Side chain choices for a minibinder against a Succinatimonas acetyltransferase

The target was a GNAT family acetyltransferase from Succinatimonas, or possibly one domain of it. Its binding site was mostly helical, with hydrophobic side chains lying beside charged, mainly basic ones.

Target sequence: MGITMEIAHFLYHLKRDRLLLKANIMRAELLPIPGEEKTDNYIFKTASKKEYDEAIKIYHKHCGAGVPWLIKLWNKEFERLCYIVKDEKDKIAGLAFFMFNEAEFDVNIVHELVIVIDESYRGQGLSTKLQRYCVKSLKQSTYAYISTCVGFNDIKALRSCQKAGFYILKQSAKPPSHYLICKLKAL

Starting binder, with 66 residues in three helices: SLVELVEELFKVYYKMLLKQTEEIDKELDKLFDQIEEEAKTASEEELKKVADIFYENYVKKLRGIN

The two are predicted to dock like this:
């Protein structure tokens, strides 16, 4: 690939990232800010500003620096896109971050990009409980489905998603994974 | 120069990531157009410098690949 074509490639991606951010902000504004739920000494909610500041650090610990336009999206829309579970000591035990993929714009899907349960809280079914809270909360929106991807080798994550109402729709090639959806509307 | 335009592009792009306004969007559109035009006549050496700036800012910083 020549150097002129390489520059054009960079420009294309910069332009595309900007459009994706704008489209994601517009779509996120249609999402609810759901009510809190308390179950089994855990609190499920979307993040406040203070909670988001902690949640994004946990995200970086598990996922690295992340994509800057997504970080900007979440910095702006954490009350609608950043789901958390906290223990009774007000410590974040887990999180889920949502966004909208361009390929899913026309089919009314909100995408669960990441779901993480902190290592010291694993083995208690919190992933499934957080997923169920996300599903219940997002049913308040106009979106038809939640989507998520699970690596072929991540059997625990696959089972957790299935328990929360997700099912395998197809295989994704990049990266190789199961593409799962969960219905938000009864019909 | 092309290098200066690309450096300004990223400065404004980072500003857009902090605060998205119509004024910033218009500034970015102008810079994209100017860079595309200047790249047509830039020297090989200038194009190499610009590619390095894109790699540093887009690949390393914006995509998080080290």
């Amino acid at each position: 690939m020549g150097i002129t074509m390489e520059i054009a490639h960079f420009l294309y991606h910069l332009k595309r990232d900007r459009l994706l951010l704008k489209a994601n902000i517009m779509r996120a504004e249609l999402l609810p800010i759901p009510g809190e739920e308390k179950t089994d000494n855990y609190i499920f909610k979307t993040a406040s500003k203070k909670e988001y500041d902690e949640a994004i650090k946990i995200y970086h610990k598990h996922c690295g620096a992340g994509v800057p336009w997504l970080i900007k999206l979440w910095n702006k829309e954490f009350e609608r896109l950043c789901y958390i579970v906290k223990d009774e000591k007000d410590k974040i035990a887990g999180l889920a971050f949502f966004m909208f993929n361009e390929a899913e714009f026309d089919v009314n899907i909100v995408h669960e990009l990441v779901i993480v349960i902190d290592e010291s809280y694993r083995g208690q079914g919190l992933s499934t409980k957080l997923q169920r809270y996300c599903v219940k909360s997002l049913k308040q929106s106009t979106y038809a489905y939640i989507s998520t991807c699970v690596g072929f080798n991540d059997i625990k994550a696959l089972r957790s998603c299935q328990k929360a109402g997700f099912y395998i729709l197809k295989q994704s090639a990049k990266p190789p994974s199961h593409y799962l959806i969960c219905k938000l509307k009864a019909l | 120069s092309l290098v200066e335009l690309v450096e300004e592009l990223f400065k404004v792009y980072y500003k857009m990531l902090l605060k998205q306004t119509e004024e910033i969007d218009k500034e970015l559109d102008k810079l994209f157009d100017q860079i595309e035009e200047e790249a047509k006549t830039a020297s090989e050496e200038e194009l190499k410098k610009v590619a390095d700036i894109f790699y540093e800012n887009y690949v390393k910083k914006l995509r998080g690949i080290n």

All structures and outcomes here came from computation, and none was measured in the lab. Each candidate was compared with the parent sequence, the best design up to that point. Mutated positions always belong to the binder.

The first candidate changed L to K at position 18 in helix 1, where the leucine had only grazed target K72. It was expected to be a stronger binder and became the parent sequence. The lysine formed a backbone hydrogen bond with target K72, and it may also have suited a largely exposed position better.

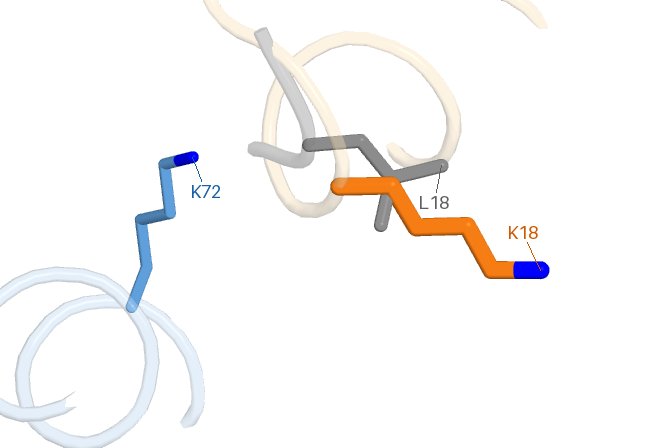
L to K at position 18 near target K72, with the old side chain gray, the new one orange and target residues blue. Here and below, any dashes link polar atoms that lie close in one sampled model; the text follows the consensus of the predictions, so the two can differ.

Next came R to Y at position 63 in helix 3, where the arginine had no lasting contact. Predicted binding was about the same, so the parent sequence stayed. The tyrosine hydrogen bonded to target D17 and lay against target V67 and P68, but these contacts brought no clear benefit.

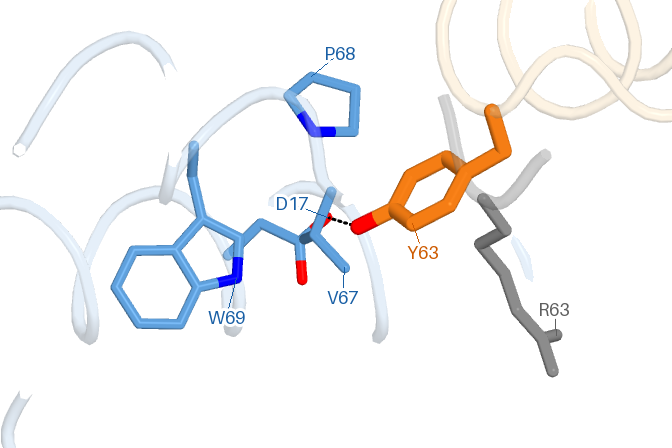
R to Y at position 63, with target D17, V67, P68 and W69.

L to A at position 28 in helix 2 was paired with L to R at position 47 in helix 3. The first leucine had rested on target R18, the second on target I3 and I7. A far weaker binder was expected, and no reliable pose emerged. Lost packing or a charge beside hydrophobic residues could have been responsible.

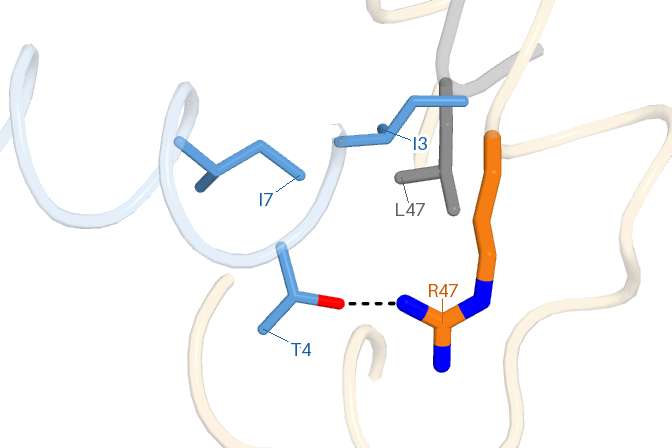
L to R at position 47, with target I3, T4 and I7.

Another candidate combined F to I at position 10, Q to V at position 20 and L to D at position 28. Binder F10 had touched target L14, loop residue Q20 had brushed target L21, K22 and I25, and binder L28 had met target R18. This was expected to be a much weaker binder, and its placement was uncertain. Both candidates lacking binder L28 had fared badly, though neither isolated it.

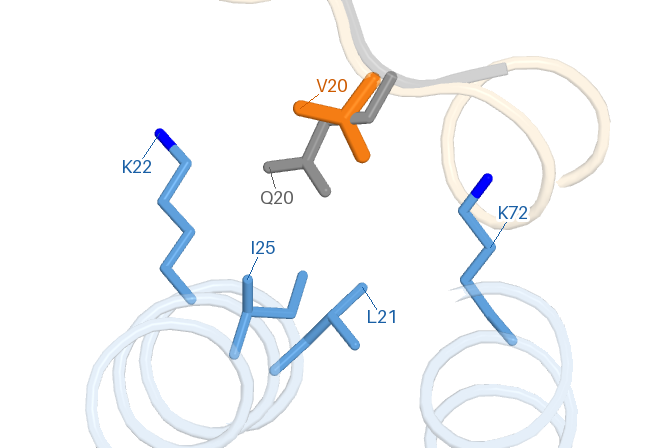
Q to V at position 20, overlaid on the earlier pose, with target L21, K22, I25 and K72.

F to M at position 32 came with L to I at position 62. The phenylalanine in helix 2 had covered target L11, L14 and K15, and the leucine in helix 3 had touched target P68. The prediction was a weaker binder. Both replacements kept those partners, but binder Y13 lost its hydrogen bond to the target L14 backbone, suggesting a subtly altered fit.

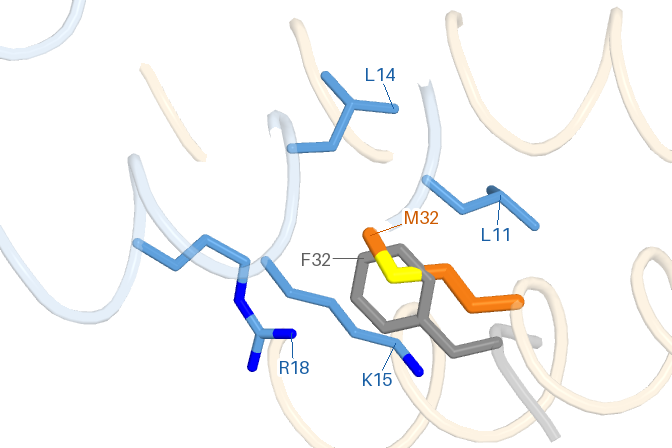
F to M at position 32, with target L11, L14, K15 and R18.

M to F at position 16 in helix 1 was then combined with R to Y at position 63. The methionine had skimmed target L21, while the arginine had no steady partner. Expected to be a stronger binder, this became the parent sequence. The phenylalanine spread across target R18, L21 and K22, and the tyrosine repeated its earlier contacts, although binder Y13 and K18 lost their hydrogen bonds. Since the tyrosine alone had changed little, the gain probably depended on F16, whose ring could cover the nonpolar stems of the basic residues.

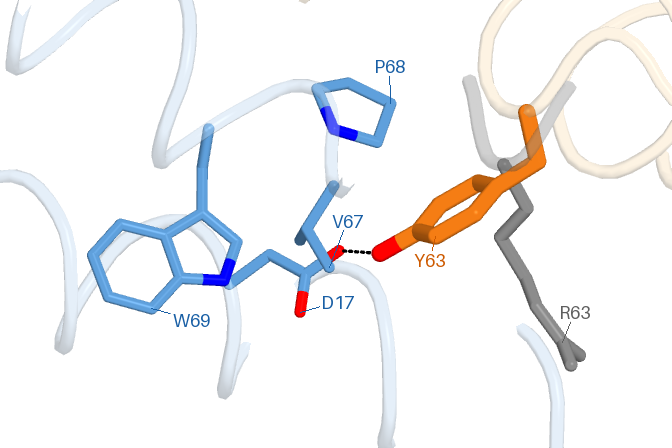
R to Y at position 63, with the old binder overlaid on the new pose beside target D17, V67, P68 and W69.

L to M at position 62 replaced a leucine now in faint contact with target L14 and P68. Expected binding was essentially unchanged, and the mutation was not kept. Methionine settled against target L14, so this position apparently tolerated another flexible hydrophobic residue.

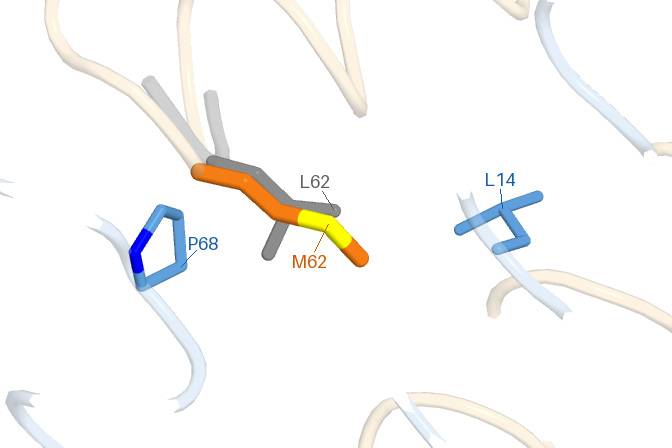
L to M at position 62, with target L14 and P68.

L to E at position 62 altered the same lightly engaged leucine. A weaker binder was expected. Glutamate touched target P68, while binder L47 and A51 lost hold of target I3. A charge probably suited these nonpolar surroundings poorly.

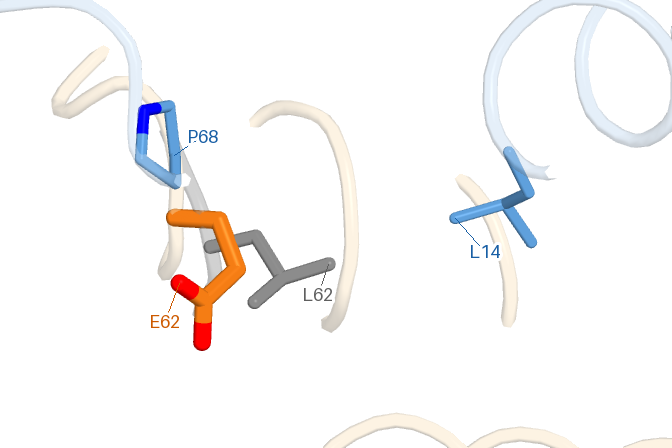
L to E at position 62, with target L14 and P68.

F to P at position 16, D to V at position 29 and F to Y at position 54 came together. Binder F16 had covered target R18, L21 and K22, binder D29 had formed a salt bridge with target R18, and binder F54 had contacted target I7, F10, L11 and L14. The candidate was expected to be a weaker binder. The pose shifted, leaving proline just reaching target N75, valine against target R18 without the charge pairing, and tyrosine on target F10 alone. Proline may have disturbed helix 1, but any of the mutations could have contributed.

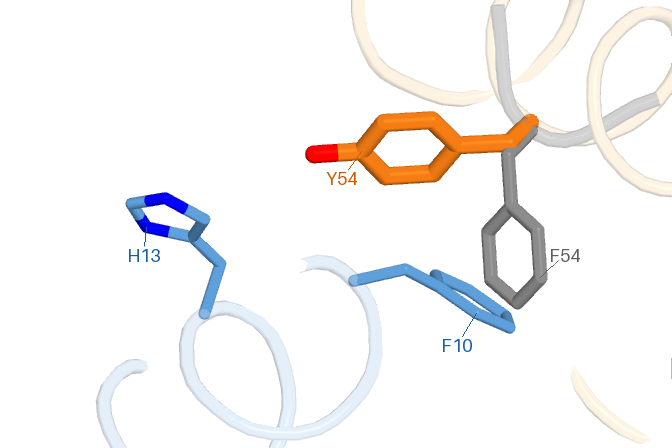
F to Y at position 54, with the old binder overlaid on the new pose beside target F10 and H13.

F to L at position 32 exchanged the ring lying over target L11, L14 and K15. This alone was expected to give a far weaker binder. Leucine reached only target K15, and binder F54 lost target L14, suggesting that the ring both filled this patch and supported nearby packing.

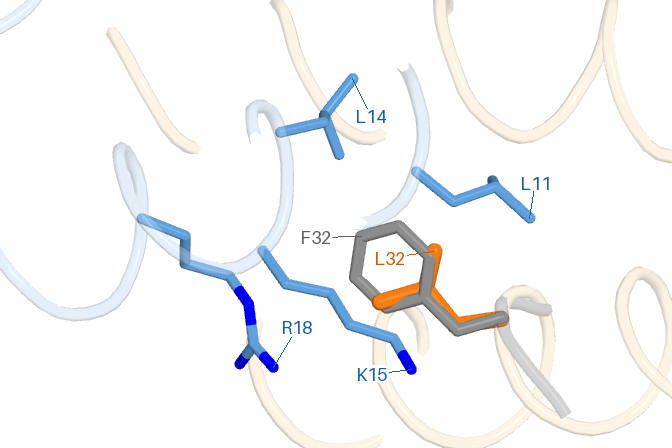
F to L at position 32, with target L11, L14, K15 and R18.

The next candidate carried A to L at position 39, V to A at position 50 and Y to W at position 63. The alanine in helix 2 had no stable contact, the valine in helix 3 had touched target I7, and the tyrosine had engaged target D17, V67 and P68. A stronger binder was expected, and all three mutations entered the parent sequence. Binder L39 and A51 now met target I7 as binder A50 receded, while tryptophan covered target V67 and P68 without the hydrogen bond. Positions 39 and 50 may have traded bulk favorably, though no mutation was isolated.

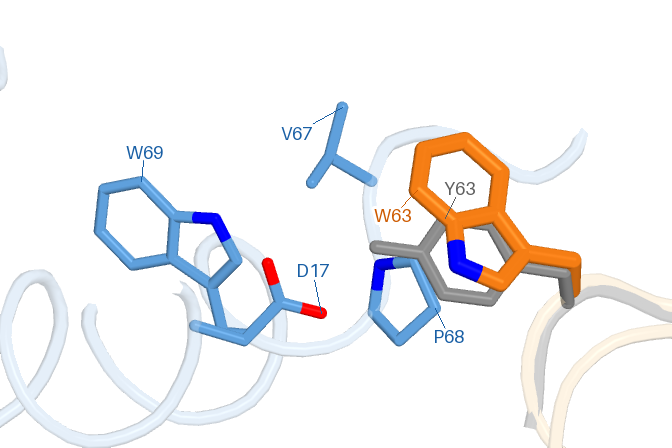
Y to W at position 63, with target D17, V67, P68 and W69.

A to M at position 50 and W to F at position 63 replaced an alanine grazing target I7 and a tryptophan on target V67 and P68. The result was expected to be a much weaker binder. Methionine reached target I7, while phenylalanine kept only target P68. Crowding near binder L39 and a smaller ring were both plausible causes.

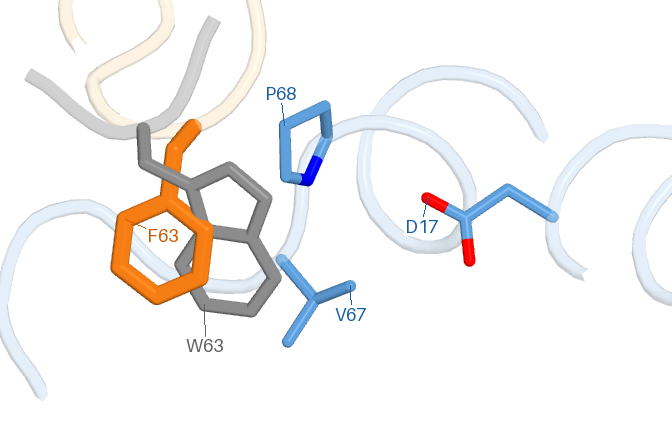
W to F at position 63, with target D17, V67 and P68.

L to M at position 9, F to I at position 10 and L to V at position 47 followed. Binder L9 had brushed target L11 and L14, binder F10 had met target L14, and binder L47 had met target I3. The prediction was a far weaker binder. Methionine engaged target L14 and valine met target I3, T4 and I7, but isoleucine had no steady contact, and binder L28 and F54 lost packing. The missing ring might have been supporting the binder's core.

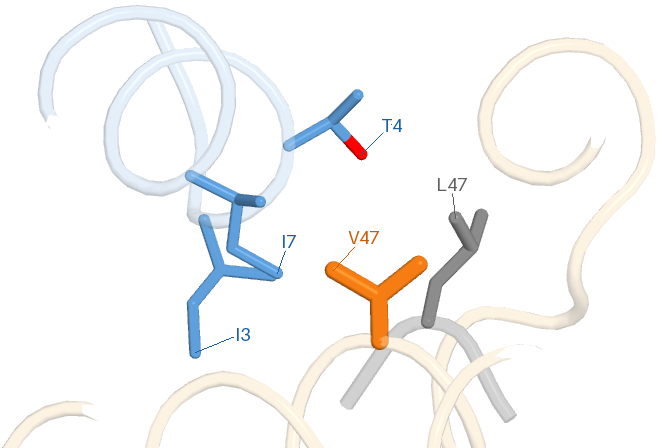
L to V at position 47, with target I3, T4 and I7.

Y to W at position 13, F to Y at position 16 and Y to F at position 58 were tried together. Binder Y13 had touched target L14, and binder F16 target R18 and K22. Binder Y58 had lain against target F10, H13 and L14 while hydrogen bonding to target D17. A much weaker binder was expected. Tryptophan added target D17 and R18, tyrosine hydrogen bonded to the target R18 backbone but left target K22, and phenylalanine kept its packing without the hydrogen bond. That lost bond or the extra bulk may have outweighed the additions.

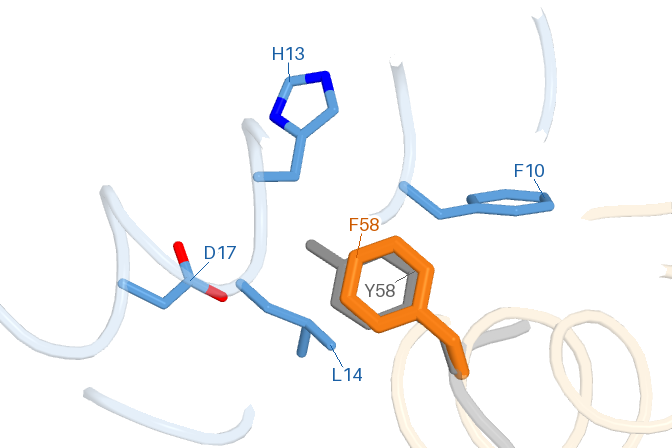
Y to F at position 58, with target F10, H13, L14 and D17.

Q to M at position 20 and I to Y at position 35 changed residues touching target I25 and L11, respectively. This was expected to be a far weaker binder. Both contacts survived and tyrosine also reached target I7, but binder W63 lost target V67 and P68, and binder F54 lost target L14. The larger ring may have displaced helix 3.

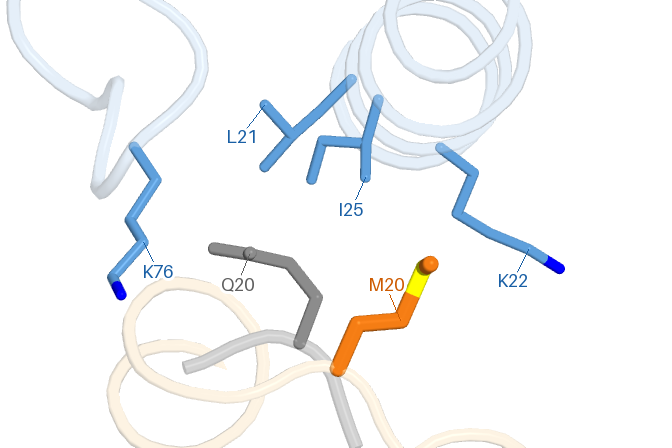
Q to M at position 20, with target L21, K22, I25 and K76.

Y to R at position 13 replaced the helix 1 ring resting on target L14. The expectation was a much weaker binder. Arginine kept that contact and added a salt bridge to target D17, so the contacts did not explain the drop. Partly burying a charge may have cost more than the pairing returned.

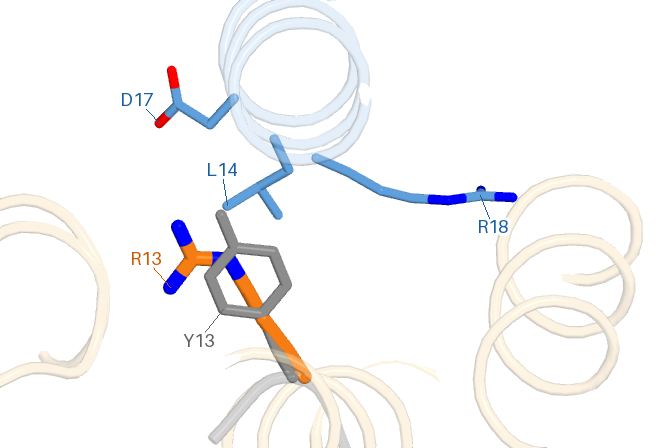
Y to R at position 13, with target L14, D17 and R18.

The best design carried F16, K18, L39, A50 and W63. It had a confidently modelled interface and was expected to be a far stronger binder than the start.

Final sequence: SLVELVEELFKVYYKFLKKQTEEIDKELDKLFDQIEEELKTASEEELKKAADIFYENYVKKLWGIN

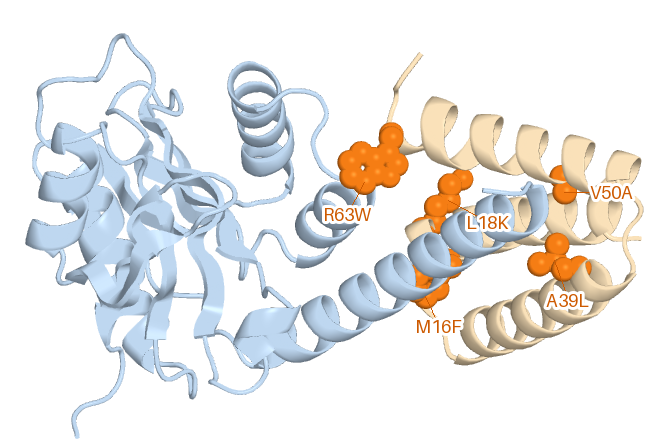
The final complex, with the target pale blue, the binder pale orange and side chains differing from the start as orange spheres.

Overall, the predictions favored an aromatic center, with binder F10, Y13, F32, F54 and Y58 around target L14, and single mutations supported Y13 and F32 most directly. The favored design covered target I3, I7 and L11 with aliphatic side chains at positions 47, 39 and 35, keeping position 50 small. It placed binder F16 and L28 against target R18 and binder W63 over target V67 and P68, while acidic binder residues D25, D29 and E36 paired with the target's basic K15, R18 and K22. The predictions disfavored arginine at position 13, glutamate at 62 and leucine at 32. Less certainly, since other mutations came along, they also argued against replacing binder L28, putting proline in helix 1 or enlarging position 35.